Nanobody mutations against the UPF0102 protein AFM12_07820

A phenylalanine on a loop near the C-terminus marks this site on AFM12_07820, a UPF0102 protein from Spirosomataceae. Beside it lie a strand isoleucine and a helix that mixes charged and hydrophobic side chains. The binder is a 116-residue nanobody. All structures and binding effects described here are computed, and none is measured.

Target sequence: MAKNKRKVGEKGEQWAVDFLVAKGYEIIERNYQASRYEIDIIARQGEWLVFVEVKLRGDQDHGLPEDNAGKAKQNFLIKGADIYLNQNDWDGKVRFDLIAITVRPFEIVHFEDAFY

Starting nanobody: QVQLVESGGGLVQPGGRLRLSCAASGFTFEERFLQWYRQSPGTERELVAAIAPFGSSTDYGDSVKGRFTISRDNAKTTVYLEMNSLKPEDTATYYCSAVRQGVRYWGRGTQVTVSS

The predicted pose of the binder on its target:
Amino acid sequence: MAKNKRKVGEKGEQWAVDFLVAKGYEIIERNYQASRYEIDIIARQGEWLVFVEVKLRGDQDHGLPEDNAGKAKQNFLIKGADIYLNQNDWDGKVRFDLIAITVRPFEIVHFEDAFY
Amino acid sequence: QVQLVESGGGLVQPGGRLRLSCAASGFTFEERFLQWYRQSPGTERELVAAIAPFGSSTDYGDSVKGRFTISRDNAKTTVYLEMNSLKPEDTATYYCSAVRQGVRYWGRGTQVTVSS
Repeated sequence: MAKNKRKVGEKGEQWAVDFLVAKGYEIIERNYQASRYEIDIIARQGEWLVFVEVKLRGDQDHGLPEDNAGKAKQNFLIKGADIYLNQNDWDGKVRFDLIAITVRPFEIVHFEDAFY
Repeated sequence: QVQLVESGGGLVQPGGRLRLSCAASGFTFEERFLQWYRQSPGTERELVAAIAPFGSSTDYGDSVKGRFTISRDNAKTTVYLEMNSLKPEDTATYYCSAVRQGVRYWGRGTQVTVSS
């Protein structure tokens, strides 16, 4: 059974939003949903429209089994972005980014162009 | 009521040093992204330096790397910009900035003039 991570994810998402705003990005959408697809943040930097996935990592990795949800989530993000682009005219560049956040200690890492 | 008050600007000769201060109030300081921006007449504001929550990381504009240092004192709710090896092109109004819950706040600015 998946743990309920909504409250923790909301704090992580807020940090990612503030991080992007601090770097000069414009936030276009948060928690965009289209059909069954979800995008954590849609942002703009100049001629780039950026679809962002936020990962909040704790320090409780104690040998839990790995699964392949990461690749499925990336495909999920790409399909959501396709829907967004079909509904919104954008003639610039498109990029997919990952923002990884840890706590204790706090660290935030921005992976630009993380999937193509 | 977020307030950001810059100080420490002035006239300095090329090669000189200045330290800017930004006193912050009206928010929980330690969890915020803080930045210095600058603007010369006829230009857009440009990012000079940024510091992450808890002082966890720093970033700099290309033109100031190695010469400027951003730091924060959470006990005094103050962010600093130490400027070394100043050049005429560093002449600008310098603005303190904070991001809180997706919203950027600005100080009034302090003038730095580098001239012989």

Numbering is sequential along each chain, with no antibody scheme. In the starting model, the binder's CDR1 and CDR3 meet the target helix, while CDR2 rests on the target's loop residue Phe106. Every mutation is in the nanobody. Each mutant is made from the running best and compared with it, and replaces it only if the modelled interaction gets stronger.

Pro53Leu, in CDR2, makes the modelled interaction much weaker. The proline lies against the target's Phe106, whereas the mutant has no reliable placement on the target. Proline restricts the backbone and may help shape this loop, but there are no new contacts to test that idea against.

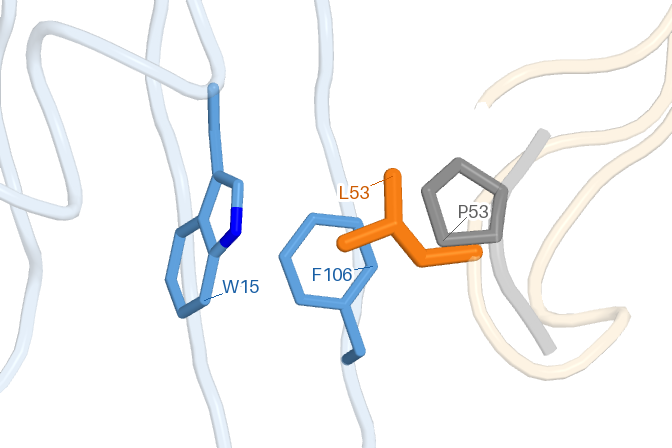
Pro53Leu near target Trp15 and Phe106, with the old side chain in gray, the new one in orange and target residues in blue. These views use one predicted model apiece and draw its polar contacts as dashes; the text counts only contacts that most of the models share.

With Phe33Leu, in CDR1, the modelled interaction is also much weaker. Phenylalanine covers Asp18, Phe19 and Ala22 on the target helix, and with leucine the complex cannot be placed with confidence. A smaller, branched side chain probably cannot replace the flat ring.

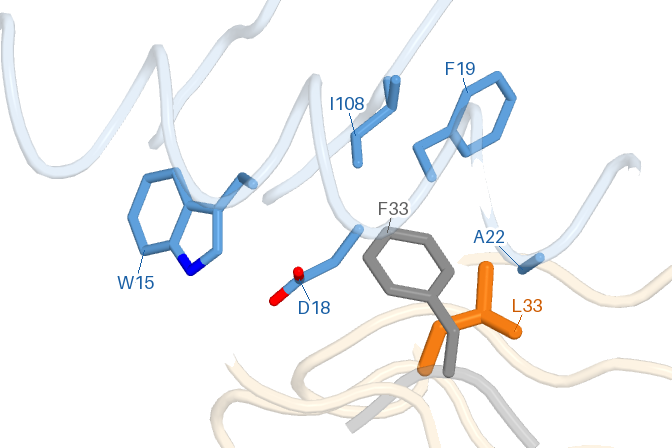
Phe33Leu beside target Asp18, Phe19 and Ala22.

Arg32Ala, also in CDR1, strengthens the modelled interaction and becomes the running best. Neither arginine nor alanine touches the target consistently, so the contacts do not explain the gain.

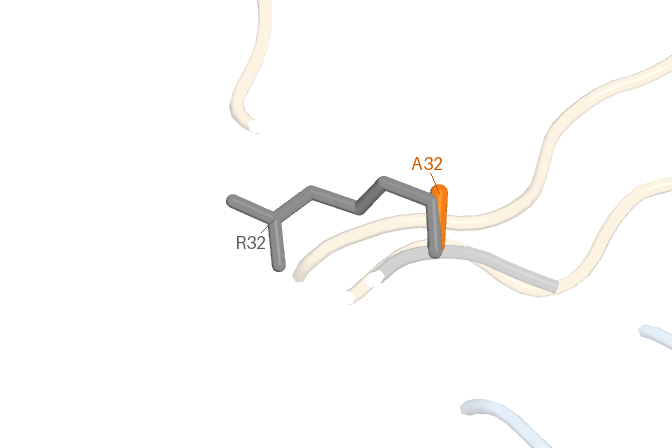
Arg32Ala, with no target residue close enough to be drawn.

Gln101Leu, in CDR3, gives a stronger modelled interaction and is carried forward too. The backbone hydrogen bond to the target's Asp18 survives, and leucine adds contact with the target's Gln14. Next door, the binder's Arg100 gains a salt bridge to Asp18. The extra packing and the charge pair may both contribute.

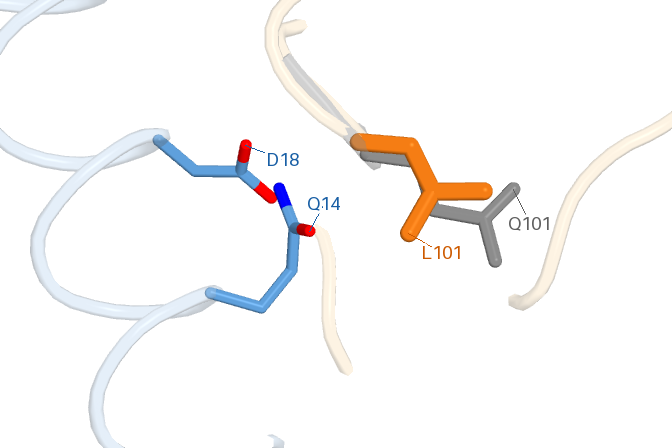
Gln101Leu with target Gln14 and Asp18.

Phe54Met, in CDR2, leaves the modelled interaction much weaker. In the running best, this ring sits against the target's Trp15 and Phe106, but methionine holds neither. The binder's Arg100 also loses its salt bridge, and new hydrogen bonds from its Tyr37 and Ser56 to the target backbone do not compensate. This aromatic patch seems to need an aromatic partner.

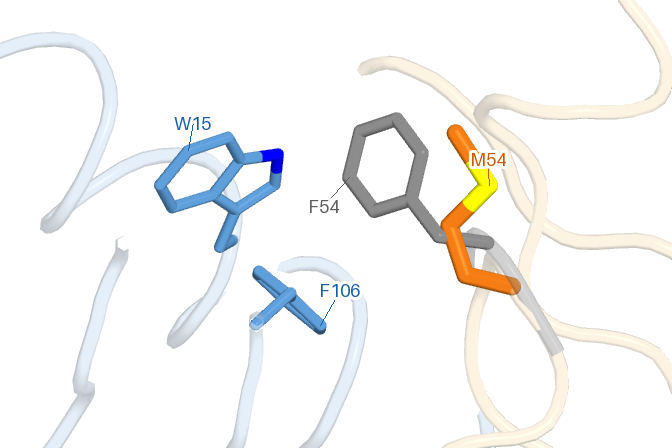
Phe54Met near target Trp15 and Phe106.

The Phe33Met mutant has a weaker modelled interaction. Methionine still covers the target's Asp18, Phe19 and Ala22, but misses Ile108, which phenylalanine reaches in the running best. The binder's Gln35 gains packing and a hydrogen bond at Ala22, yet the flexible chain appears to fill the space less well than the ring.

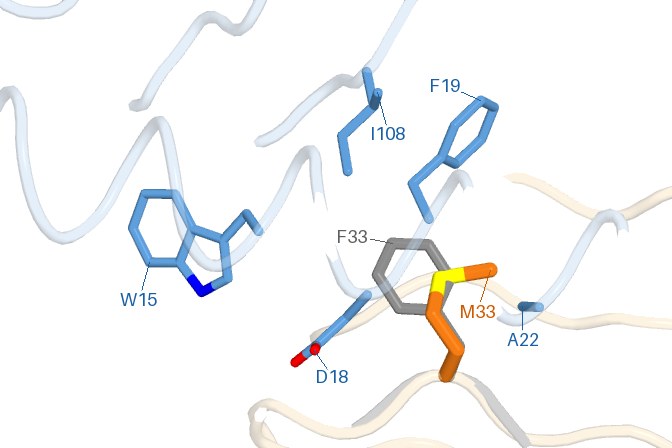
Phe33Met among target Asp18, Phe19, Ala22 and Ile108.

Phe33Trp + Phe54Thr greatly weakens the modelled interaction. Tryptophan keeps the same target partners as Phe33, while threonine loses Trp15 and only grazes Phe106. The binder's Pro53 and Ser56 come away from Phe106, and its Glu31 loses a salt bridge to the target's Lys11, despite new contacts at Ala22. Losing the ring at 54 is a plausible cause, though the bulkier tryptophan may share the blame.

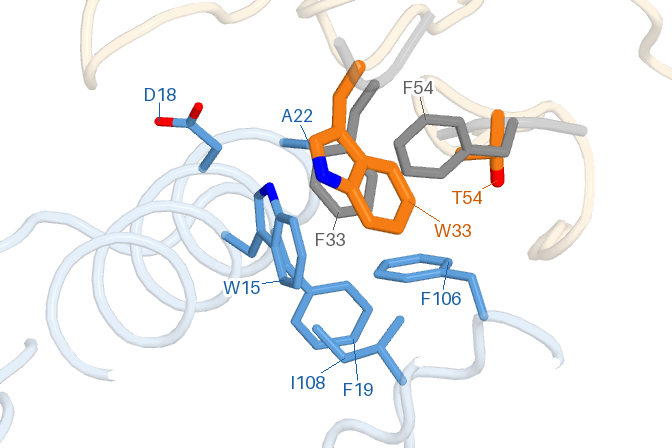
Phe33Trp + Phe54Thr with target Trp15, Phe19, Phe106 and Ile108.

For Gly102Asn, in CDR3, the modelled interaction gets much weaker. Asparagine keeps glycine's backbone hydrogen bond to the target's Asp18 and adds hydrogen bonds to its Gln14 and Arg30. Further contacts appear at Trp15 and Ala22, but the binder's Arg100 salt bridge goes. Glycine may allow a loop shape or a close approach that a side chain disturbs.

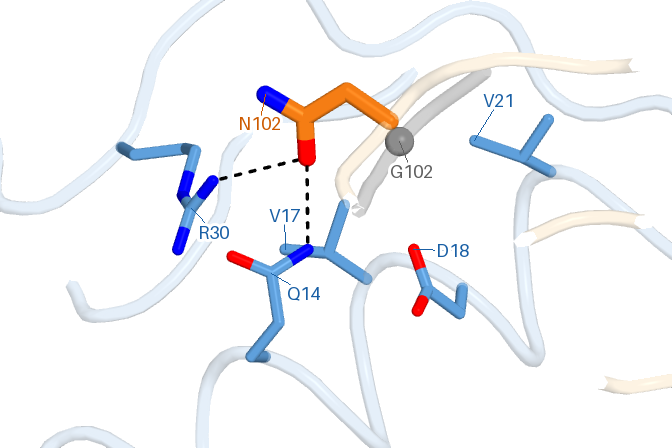
Gly102Asn with target Gln14, Asp18 and Arg30.

Leu101Glu leaves the modelled interaction about the same, so leucine stays. Glutamate likewise lies against the target's Gln14 and keeps the backbone hydrogen bond to Asp18. The position evidently does not require a hydrophobic side chain.

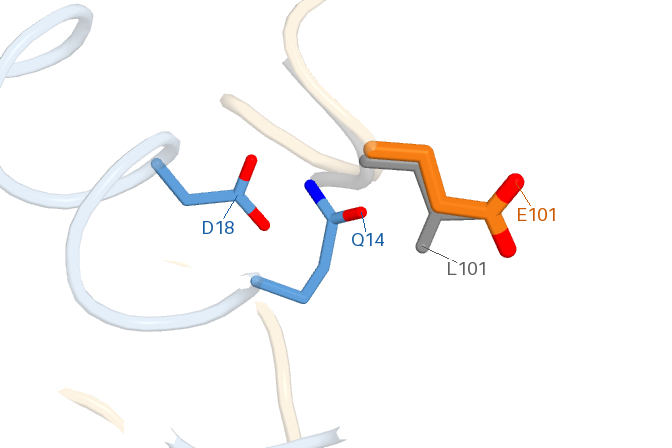
Leu101Glu with target Gln14 and Asp18.

With Ala52Ile + Val103Lys, in CDR2 and CDR3, the modelled interaction gets stronger, and both mutations enter the running best. Alanine has no lasting target contact, whereas isoleucine reaches Phe106 and Ile108. The binder's Ser56 trades packing on Phe106 for a hydrogen bond to its backbone, and Gln35 gains packing and a hydrogen bond at the target's Ala22. Position 103 makes no consistent contact either way. Filling hydrophobic space at 52 is the likelier explanation, but neither mutation is tested alone.

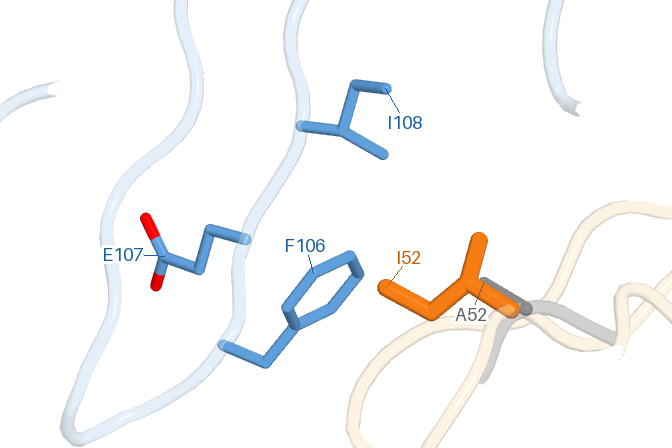
Ala52Ile beside target Phe106, Glu107 and Ile108.

Gly102His weakens the modelled interaction sharply. Histidine keeps the backbone bond to the target's Asp18 and adds contact with Val17. However, the binder loses the Arg100 salt bridge, the Gln35 hydrogen bond and the contact between Ile52 and the target's Ile108. Losses across all three loops suggest that the added bulk shifts the whole nanobody.

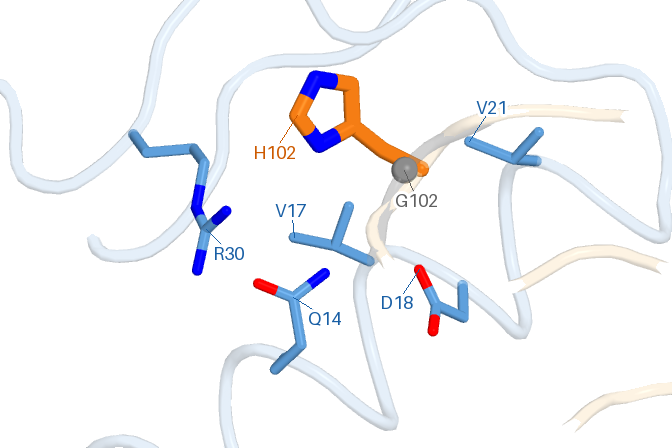
Gly102His with target Val17, Asp18 and Val21.

Ile52Val + Gly102Leu yields a weaker modelled interaction. The shorter valine keeps the target's Phe106 but no longer reaches Ile108. Leucine retains the backbone bond to Asp18 and meets the target's Val17 and Ile27. Either mutation could be responsible, though once again new contacts at 102 come without an overall gain.

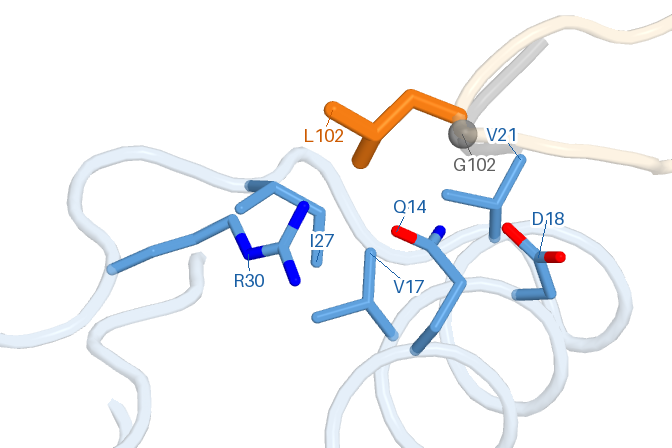
Gly102Leu with target Val17, Asp18 and Ile27.

Under Glu31Leu + Phe33Ser, the modelled interaction becomes much weaker. The pair removes both the charge that meets the target's Lys11 and the ring that covers Asp18, Phe19 and Ala22, and no dependable binding position emerges. The result fits the earlier sensitivity of position 33, but the two effects cannot be separated.

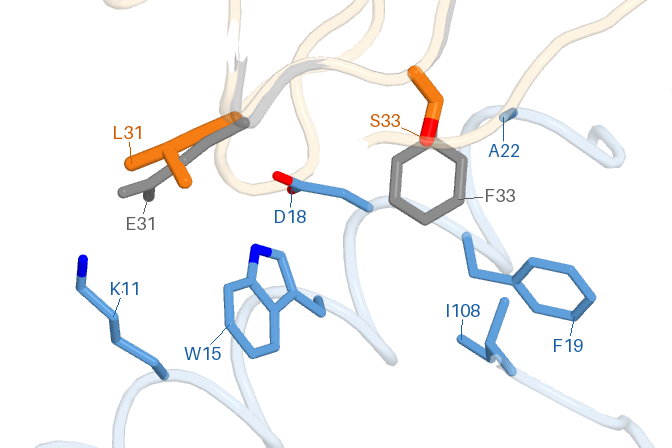
Glu31Leu + Phe33Ser laid onto the earlier design's pose, near target Lys11, Asp18, Phe19 and Ala22.

Gln35Ile + Phe54Ile, in CDR1 and CDR2, also makes the modelled interaction much weaker. Ile35 cannot offer glutamine's hydrogen bond and hardly reaches the target's Ala22, while Ile54 loses Phe106 and just brushes Trp15. The binder's Ile52 leaves Ile108, and the Ser56 hydrogen bond and Arg100 salt bridge disappear. Hydrophobicity alone seems insufficient, although neither mutation is isolated here.

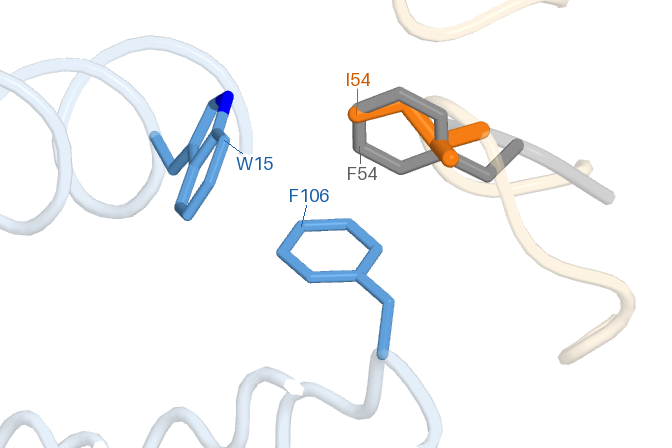
Phe54Ile near target Trp15 and Phe106.

Gln35Met + Pro53Leu lowers the strength of the modelled interaction. Methionine stays against the target's Ala22 but lacks the hydrogen bond to its backbone. Leu53 touches both Trp15 and Phe106, so leucine can be accommodated in this background, but the binder's Arg100 salt bridge is lost. The cost could lie in the missing polar contacts or in an altered CDR2 shape.

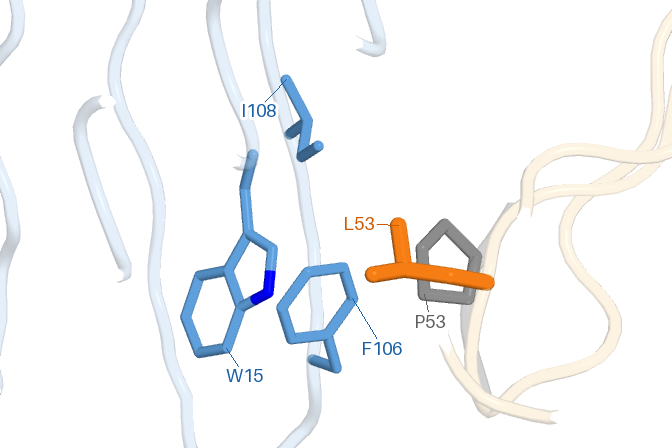
Pro53Leu with target Trp15, Phe106 and Ile108.

Glu31Asp has essentially no effect on the modelled interaction, and glutamate is retained. The shorter aspartate still forms the salt bridge to the target's Lys11, which suggests that either reach will do.

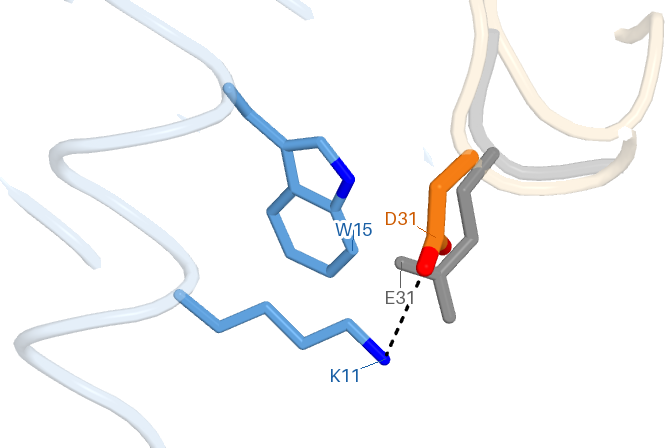
Glu31Asp near target Lys11 and Trp15.

The best design overall is Arg32Ala + Ala52Ile + Gln101Leu + Val103Lys. Its modelled interaction is much stronger than that of the starting nanobody, and its interface is predicted with confidence.

Final nanobody: QVQLVESGGGLVQPGGRLRLSCAASGFTFEEAFLQWYRQSPGTERELVAAIIPFGSSTDYGDSVKGRFTISRDNAKTTVYLEMNSLKPEDTATYYCSAVRLGKRYWGRGTQVTVSS

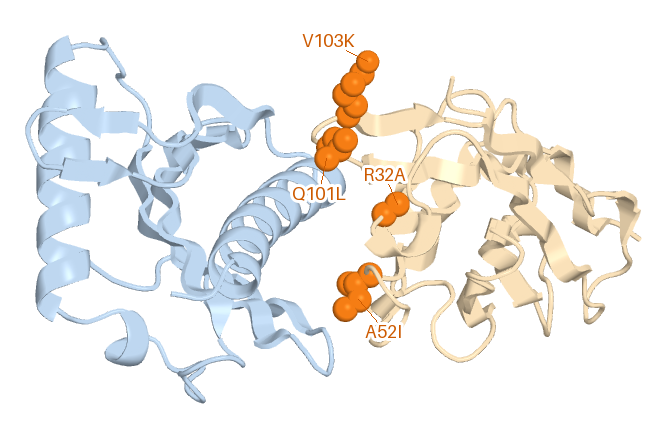
The final complex, with the target in pale blue, the binder in pale orange and side chains that differ from the start as orange spheres.

The predictions favor a binder that covers this target's hydrophobic surface with two phenylalanines: Phe33 over the target's Asp18, Phe19 and Ala22, and Phe54 against its Trp15 and Phe106. Around the target's Phe106, they favor keeping Pro53 and placing a hydrophobic side chain at 52 that is long enough to reach Ile108, as isoleucine is.

Polar contacts complete the preferred arrangement. The target's Asp18 takes a salt bridge from Arg100 and backbone hydrogen bonds from positions 101 and 102, with leucine or glutamate serving at 101. Either acidic residue at 31 pairs with the target's Lys11, and alanine is preferred to arginine at 32. The binder's Gln35, Ser56 and Arg104 hydrogen-bond to the target backbone, and Val99 lies on the helix, though none of these four is tested alone. The predictions argue against non-aromatic replacements at 33 or 54, and against adding a side chain at Gly102, even one that makes new contacts.